# Reshaping a minibinder against a Hymenobacter STAS/SEC14 domain-containing protein

The surface covered by the binder centered on one helix of the target, a STAS/SEC14 domain-containing protein from Hymenobacter, and took in an adjoining loop and part of a strand. The binder was a helical miniprotein of 65 residues. All structures and binding effects described here were computed, not measured.

Target sequence: MAAAYFLHNADLLILENQAGKVVYHSAGYVRLDWYSTPASDAEVQRLYEAASEALLQYGVTGILTDHRDMRPLSADLQHWLVSTWTQQAVQDCGYQRAAVVQSFNVFSRLAAAQVVMQLGRLPLTVKYFDNEAEAESWLLEE

Starting binder sequence: MSEAEKEAREYIKKELKDLKKQLGGRLDKEEFKEYFKEEVEDYGFTPYFRRLALEELEKFLEKWN

The two are predicted to dock like this:
């Protein structure tokens, strides 16, 4: 019991590559932290896959995604997010809430909104925040 | 017009206001128009979203001051 308790009290790095990192946050949600470093579509896709797998593995339902340094997604990735990943994350991994810490770049924010608009009527709630603290507080409610 | 389209248009309106504020008067009306159009055309938006964004741009420019 004590070892299991201490494992849940620490943040755990799940995956890191040139596109960013996925972290299980000890408060009970998954983080997607994006870097401004150029990365392949495969590296970006791998982070999304690791994030949804972490939702399932740790039995949590929220992702905090930090867009402040995120590079624009390719058209192929946007399509994959809309048509494949988000649907599977909701249906198979328990994804319920996306807390987006907004980019400072207007066009990056518009691109994110475009992707969200295309998701349709999935039982996924997406909210936008100016800072991490508010995003975290919302994910921990309910 | 769908609820999702209404929300998208309101979001675009807010972002146009924020962009003008960020630029701090560095661009006049025509320069702002061309800057926004270039970024929207180059950024990889879907044709549908690009159309909404450009429509809202024209409305925004009508009220430029």
């Amino acid at each position: 019991m004590a070892a299991a308790y201490f494992l849940h009290n620490a943040d755990l790095l799940i995956l890191e590559n040139q596109a960013g990192k996925v972290v299980y946050h000890s408060a009970g949600y998954v983080r997607l932290d994006w870097y401004s470093t150029p990365a392949s579509d495969a590296e970006v896709q791998r982070l999304y896959e690791a994030a949804s797998e972490a939702l399932l593995q740790y039995g949590v339902t929220g992702i905090l995604t930090d867009h402040r340094d995120m590079r624009p997604l390719s058209a192929d990735l946007q399509h994959w997010l809309v048509s494949t990943w988000t649907q599977q994350a909701v249906q198979d991994c328990g994804y319920q809430r996306a807390a987006v810490v907004q980019s400072f770049n207007v066009f990056s924010r518009l691109a994110a909104a475009q992707v969200v608009m295309q998701l349709g009527r999935l039982p996924l709630t997406v909210k936008y925040f100016d800072n991490e603290a508010e995003a975290e507080s919302w994910l921990l409610e309910e | 017009m769908s609820e999702a389209e209404k929300e998208a248009r309101e979001y675009i309106k807010k972002e146009l206001k924020d962009l003008k504020k960020q630029l701090g008067g560095r661009l006049d009306k025509e320069e702002f128009k061309e800057y926004f159009k270039e970024e929207v055309e180059d950024y990889g938006f879907t044709p549908y979203f690009r159309r909404l964004a450009l429509e809202e741009l024209e409305k925004f420019l009508e009220k430029w001051n």

Every edit was made in the binder, and residues numbered above 65 belong to the target. Each variant was built on the best design so far and compared with it.

## 1. Glu15Asp

Glu15, in the binder's first helix, lay against target Val106, Arg109 and Leu110 and formed a salt bridge with the arginine. The Glu15Asp variant's predicted hold on the target was looser, so the edit was dropped. Aspartate kept the salt bridge but no longer packed against Arg109, while binder Tyr11 traded Leu110 for Tyr128. A charge on a shorter side chain may have sat poorly beside the nonpolar neighbors.

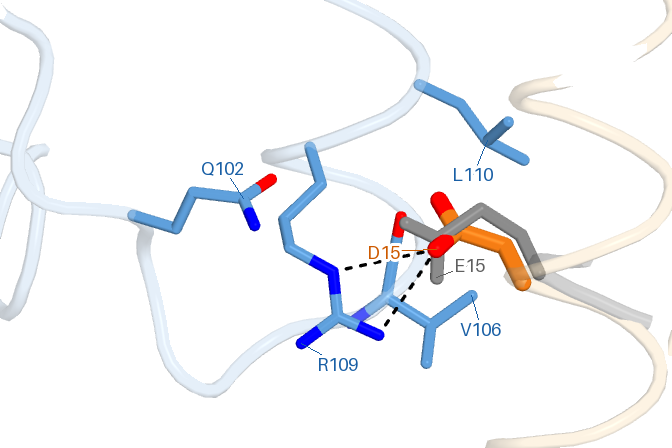
Glu15Asp, with the old side chain in gray, the new one in orange, and target Val106, Arg109 and Leu110 in blue. In every panel, a dashed line is a polar contact in that particular model; some don't hold up in repeat predictions, and the text doesn't count them.

## 2. Thr46Asn

Thr46, in the binder loop between the second and third helices, touched target Gln114 and hydrogen-bonded to it through both backbone and side chain. Thr46Asn boosted predicted affinity and was carried forward. Asparagine preserved those bonds, moved its packing to Gln118 and hydrogen-bonded there too. An amide both donates and accepts hydrogen bonds, which probably suited these glutamines.

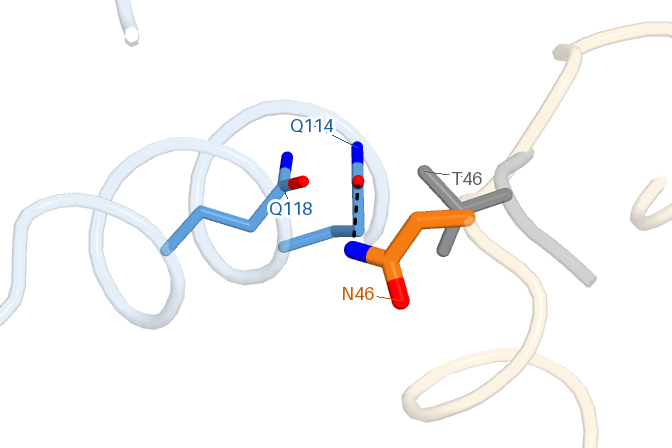
Thr46Asn beside target Gln114 and Gln118.

## 3. Tyr35Trp and Tyr43Ser

Both tyrosines, in the binder's second helix, rested on target Phe107. Tyr43 also touched Pro72 and Ser108 and hydrogen-bonded with Gln78 and Asn105. Together, Tyr35Trp and Tyr43Ser shifted predicted binding very unfavorably and were discarded. No reliable pose emerged. Packing around Phe107 may have been disrupted, but neither edit could be blamed individually.

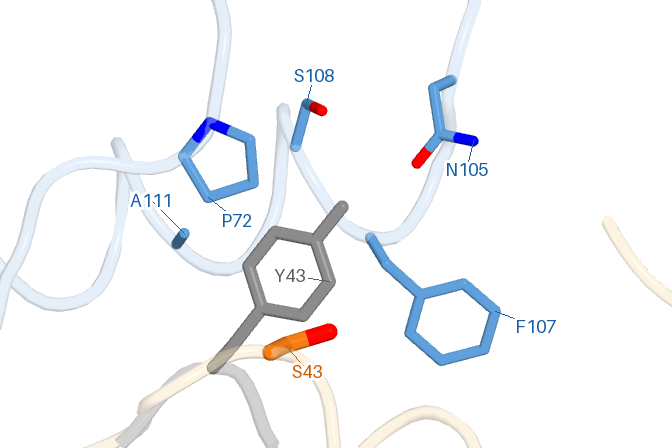
Tyr43Ser with target Pro72, Asn105, Phe107 and Ser108.

## 4. Glu15Met and Phe45Met

Binder Glu15 now touched target Leu110 and its salt-bridge partner Arg109, while Phe45, in the loop, met Leu110, Ala111 and Gln114. Glu15Met and Phe45Met left the modeled hold tighter, and both were kept. Met15 lay against Val106, Arg109 and Leu110, Met45 exchanged Ala111 for Phe107, and binder Tyr11 gained contact with Arg109. Flexible nonpolar chains may have fitted well enough to outweigh the lost salt bridge, although each edit's share was unknown.

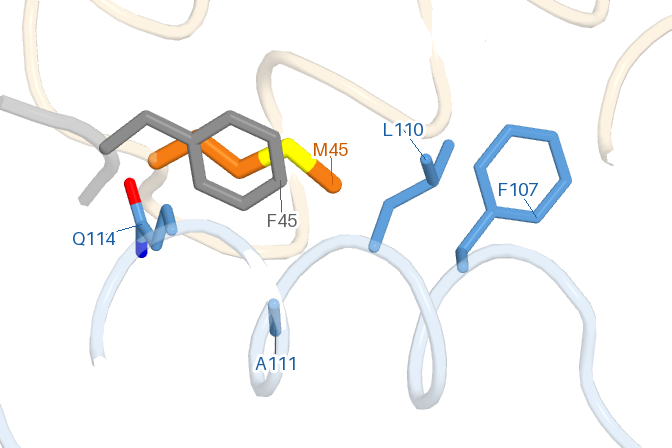
Phe45Met among target Phe107, Leu110, Ala111 and Gln114.

## 5. Tyr48Val and Phe49Lys

In the binder's third helix, Tyr48 touched target Met117, and Phe49 spanned Leu110, Ala113, Gln114 and Met117. When Tyr48Val and Phe49Lys were modeled, the complex was greatly destabilized, and both were rejected. The binder could not be placed with confidence. Putting a charge on a largely nonpolar patch was a plausible cause, though the valine may have contributed.

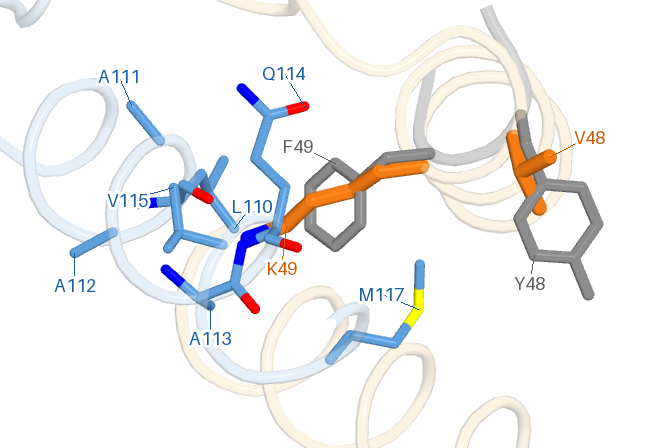
Tyr48Val and Phe49Lys, laid onto the earlier design's pose, near target Leu110, Ala113, Gln114 and Met117.

## 6. Asp18Trp and Phe49Ser

Asp18, in the binder's first helix, formed a salt bridge with target Arg109, and Phe49 covered the patch from Leu110 to Met117. With Asp18Trp and Phe49Ser, predicted binding worsened sharply, so neither was retained. There was no dependable pose to inspect. Losing the charge pair, the aromatic ring or both could have been responsible.

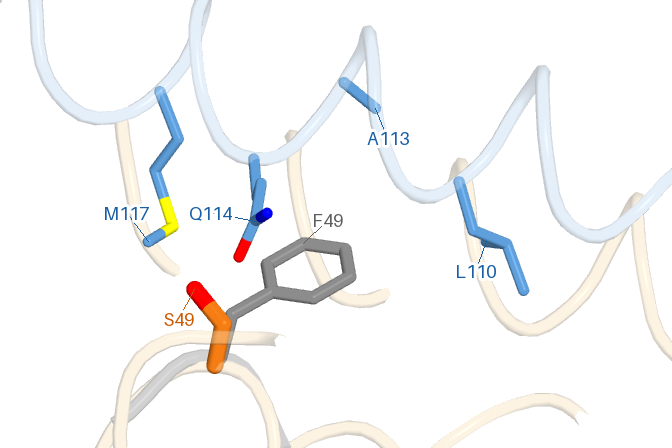
Phe49Ser, overlaid on the earlier design's pose, with target Leu110, Ala113, Gln114 and Met117.

## 7. Glu39Tyr

Glu39, in the binder's second helix, leaned on target Phe107. Judged against the best design so far, the Glu39Tyr variant's predicted hold was far looser, and glutamate stayed. The new contacts were uncertain, but a bulky ring may have crowded the side chains already surrounding Phe107.

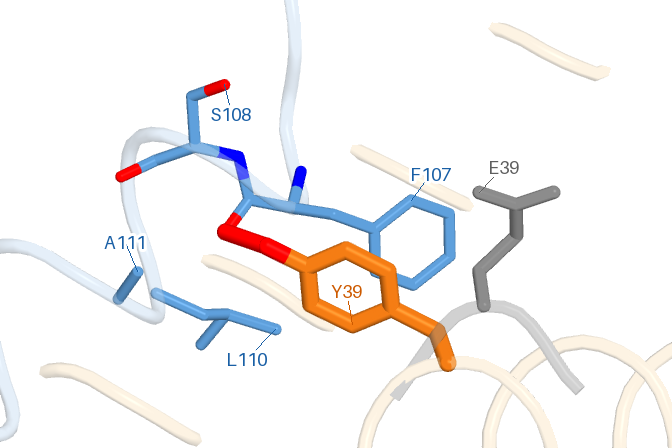
Glu39Tyr near target Phe107, Ser108, Leu110 and Ala111.

## 8. Phe36Leu

Phe36, also in the second helix, contacted target Phe107 and Leu110. Phe36Leu severely compromised computed affinity and was set aside. No convincing complex formed. Since leucine is also hydrophobic, the ring's size or flat shape probably mattered.

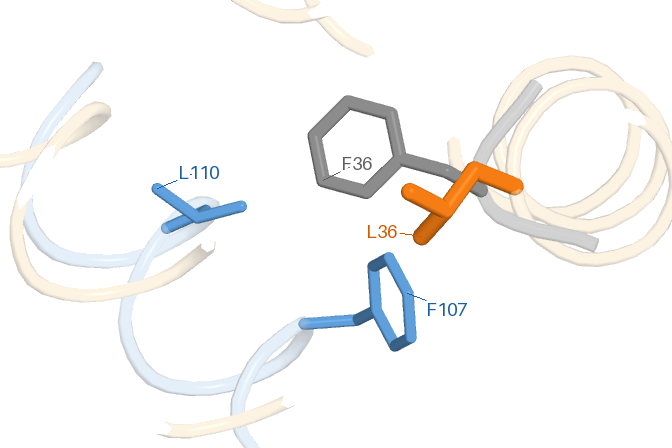
Phe36Leu, superimposed on the earlier design's pose, beside target Phe107 and Leu110.

## 9. Leu52Glu

Leu52, in the binder's third helix, only grazed target Met117. Placed in the best design so far, Leu52Glu moved predicted binding strongly in the wrong direction and was dropped. The pose became unreliable, and so faint a contact did not explain the loss. The leucine may have supported the binder's own fold.

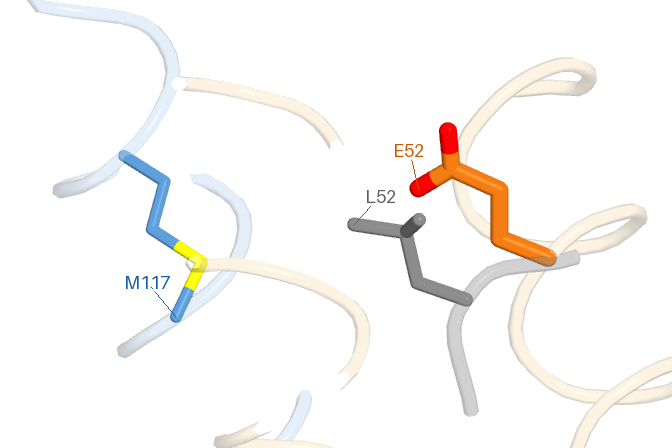
Leu52Glu near target Met117.

## 10. Tyr11Leu and Glu39Leu

Tyr11, in the first helix, hydrogen-bonded to target Gln102 and touched Arg109, Leu110, Ala113 and Tyr128, while binder Glu39 met Phe107. Tyr11Leu and Glu39Leu left the expected hold much looser, and neither was kept. The binder found no trustworthy placement. Leucine lacks tyrosine's reach and hydroxyl, which may have mattered, but the edits' effects could not be separated.

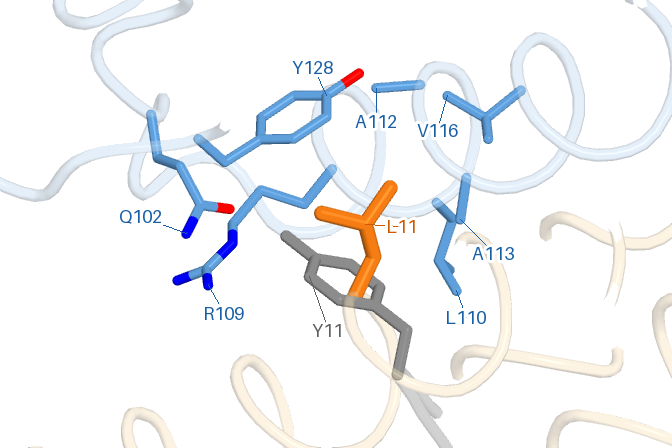
Tyr11Leu with target Gln102, Arg109, Leu110, Ala113 and Tyr128.

## 11. Tyr43Phe

Binder Tyr43 touched target Pro72, Phe107 and Ser108 and hydrogen-bonded to Asn105. When Tyr43Phe was modeled, the stability of the complex was essentially unaffected, so tyrosine remained. Phenylalanine kept Phe107 and Ser108 but lost Pro72 and the hydrogen bond, while binder Ala4 picked up Met117. The hydroxyl therefore appeared dispensable.

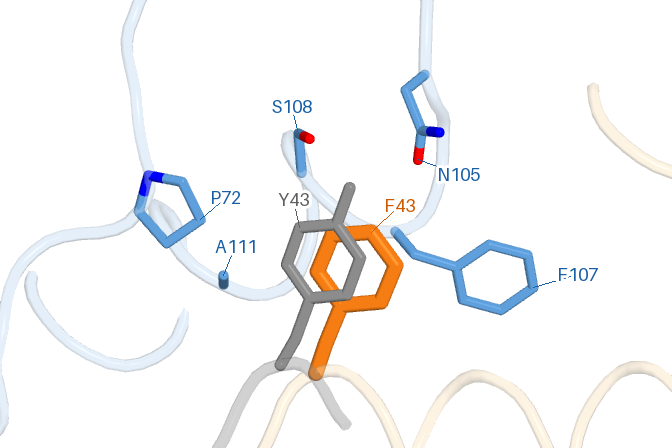
Tyr43Phe beside target Pro72, Asn105, Phe107 and Ser108.

## 12. Phe49Tyr

Binder Phe49 sat against target Leu110, Ala113, Gln114 and Met117. With Phe49Tyr, predicted binding worsened greatly, and the edit was rejected. Although no pose was secure, this variant isolated position 49. The added hydroxyl probably lacked either room or a hydrogen-bonding partner.

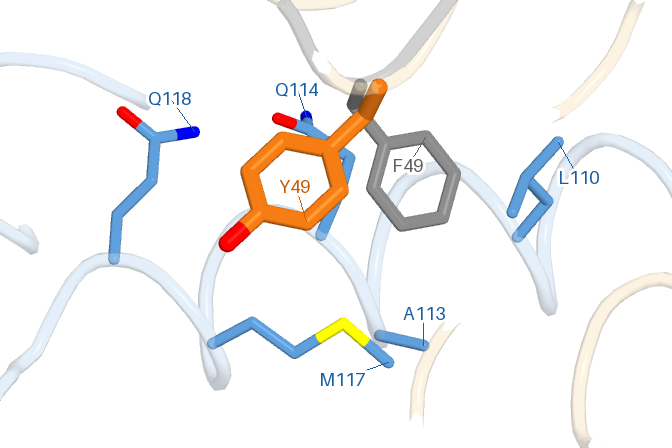
Phe49Tyr among target Leu110, Ala113, Gln114 and Met117.

## 13. Gln22Glu and Tyr35Phe

Gln22, in the first helix, lightly brushed target Phe104, Val106 and Arg109, and binder Tyr35 rested on Phe107. The variant carrying Gln22Glu and Tyr35Phe had a far looser predicted hold and was discarded. Its pose was unresolved, and the earlier contacts did not explain so large an effect. Each edit removed a hydrogen-bond donor, and either might have mattered.

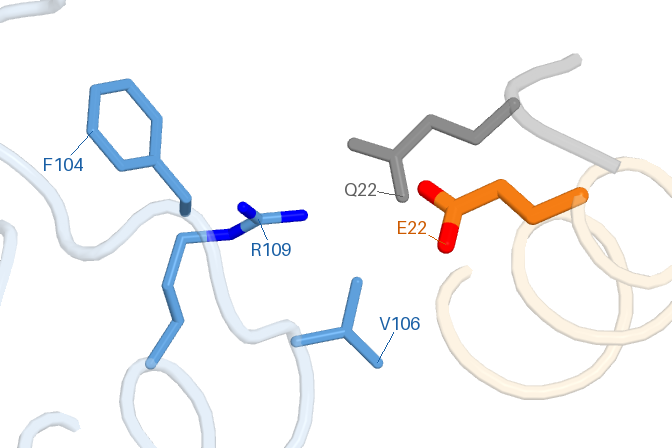
Gln22Glu near target Phe104, Val106 and Arg109.

## 14. Tyr48Glu

Binder Tyr48 lay against target Met117. Tyr48Glu boosted computed affinity and was carried forward. Glutamate still touched Met117, binder Leu52 now packed there too, and Tyr43 lost contact with Ser108. Removing the bulky ring may have let the third helix settle against the methionine.

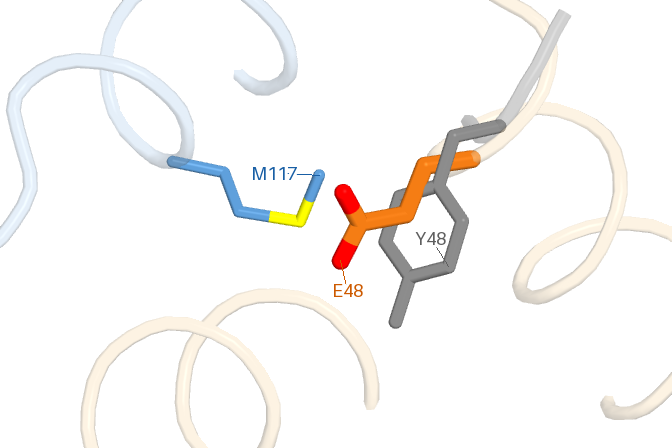
Tyr48Glu beside target Met117.

## 15. Tyr43Lys

Binder Tyr43 still touched target Phe107 and hydrogen-bonded to Asn105. Placed in the best design so far, Tyr43Lys left predicted binding about where it was and was not adopted. Lysine made no lasting target contact. Binder Asn46 gained packing on Gln118 but lost a hydrogen bond to Gln114, and Leu52 slipped off Met117. Position 43 apparently contributed little, which cast suspicion on Tyr35Trp in variant 3 without proving its role.

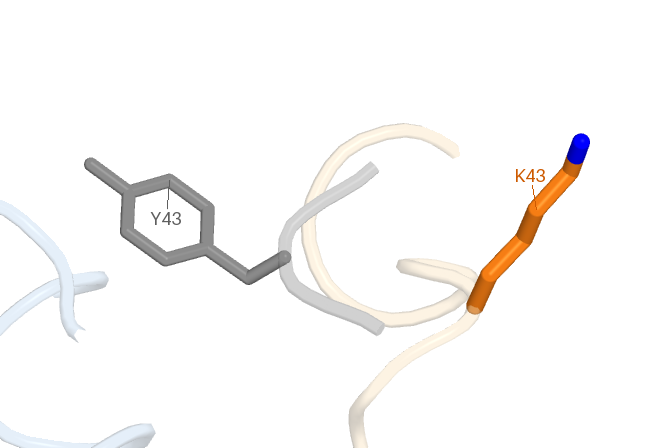
Tyr43Lys, with the old binder laid onto the new pose and no target residue close enough to draw.

## 16. Phe36Ile

The ring of binder Phe36 met target Phe107 and Leu110. Phe36Ile left the modeled hold far looser, so phenylalanine stayed. As with leucine, no credible pose resulted, suggesting again that a smaller aliphatic chain could not fill the ring's space.

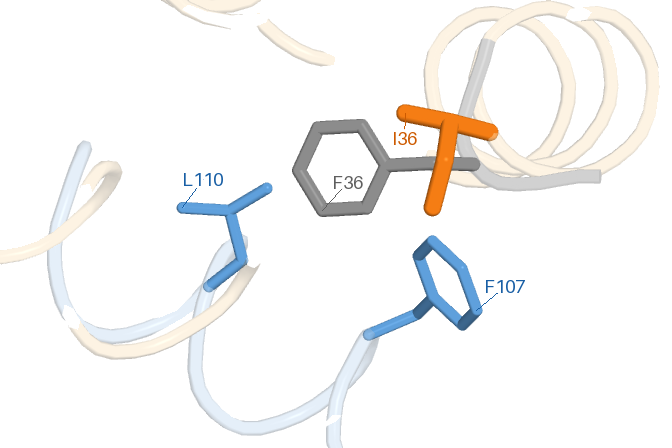
Phe36Ile with target Phe107 and Leu110.

## 17. Glu39Lys and Phe49Met

Binder Glu39 bordered target Phe107, and Phe49 covered Leu110, Ala113, Gln114 and Met117. When Glu39Lys and Phe49Met were modeled, the complex was strongly destabilized, and both were dropped. New contacts could not be assigned. Each position had been sensitive on its own, so either the charge reversal or the lost ring might have sufficed.

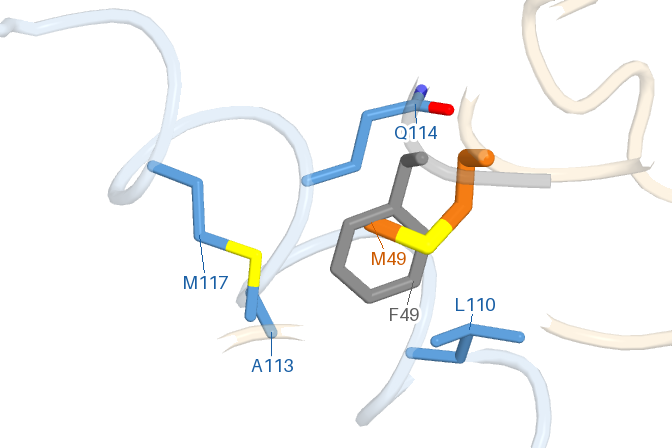
Phe49Met near target Leu110, Ala113, Gln114 and Met117.

## 18. Met15Asn

Binder Met15 touched target Val106, Arg109 and Leu110. With Met15Asn, predicted binding improved, and the edit was kept. Asparagine still met Val106 and Leu110 and hydrogen-bonded to Arg109, while binder Gln22 gained a hydrogen bond to the Phe104 backbone. Similarly sized aspartate had fared poorly in an earlier background, so a neutral polar group may better suit this partly nonpolar site.

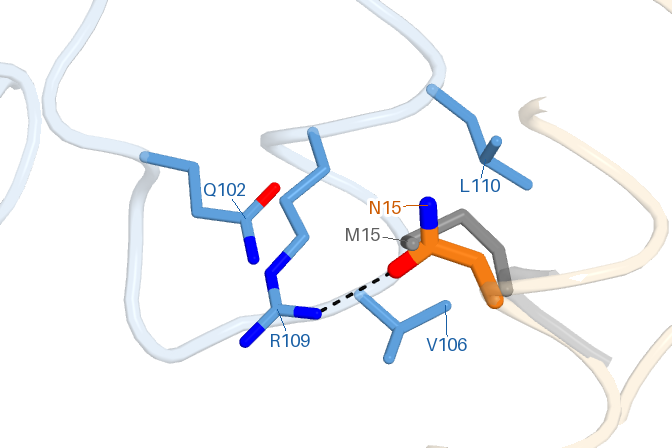
Met15Asn among target Val106, Arg109 and Leu110.

## 19. Glu48Asn

Binder Glu48 rested on target Met117. Judged against the best design so far, the Glu48Asn variant's predicted hold was neither appreciably firmer nor looser, and glutamate remained. Asparagine scarcely reached Met117, suggesting that the earlier gain here owed more to removing tyrosine than to adding a charge.

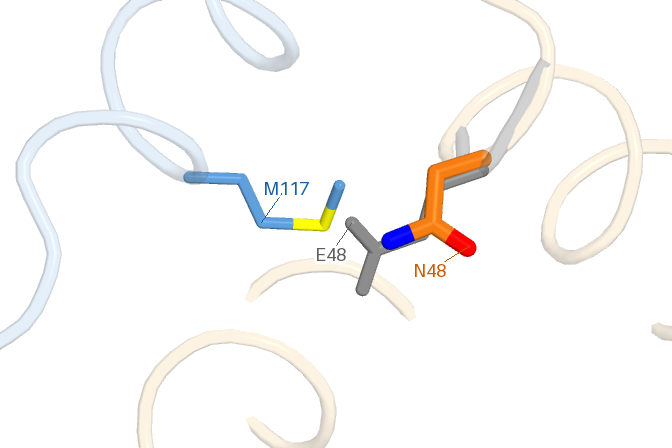
Glu48Asn beside target Met117.

## What this target wants from a binder

The best design overall was variant 18, which carried Glu15Asn, Phe45Met, Thr46Asn and Tyr48Glu. It was predicted to bind far better than the starting design, with a confidently modeled interface.

Final binder sequence: MSEAEKEAREYIKKNLKDLKKQLGGRLDKEEFKEYFKEEVEDYGMNPEFRRLALEELEKFLEKWN

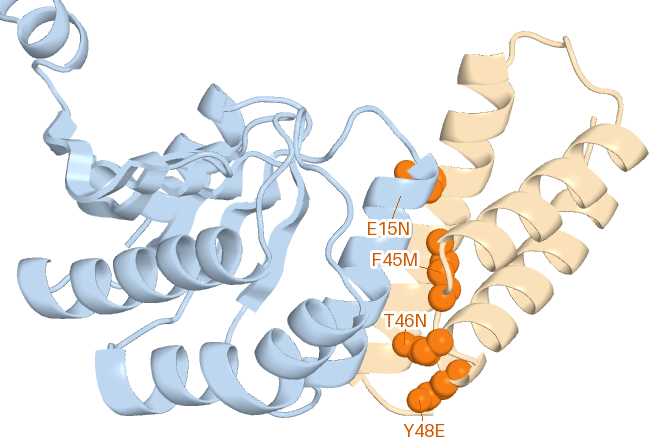
The whole final complex, with the target in pale blue, the binder in pale orange, and side chains that differ from the start as orange spheres.

The predictions favored close nonpolar packing along the target helix, with binder Phe36 on target Phe107 and Leu110, and binder Phe49 across Leu110, Ala113, Gln114 and Met117. Both positions preferred phenylalanine even to similar residues. Binder Tyr35, Glu39 and Met45 also surrounded Phe107, although positions 35 and 45 were never edited alone.

Around this core, the predictions favored neutral amides at binder position 15, facing target Arg109, and position 46, facing Gln114. Binder Tyr11, Asp18 and Gln22 made polar contacts with Gln102, Arg109 and the Phe104 backbone, respectively, but were tested only in paired edits. Position 48 did well with glutamate or asparagine, and position 43 tolerated phenylalanine or lysine.

The predictions argued against smaller aliphatic chains at binder position 36, an added hydroxyl at 49, tyrosine at 39 and aspartate at 15. They also disfavored glutamate in place of Leu52, however light that leucine's contact with the target appeared.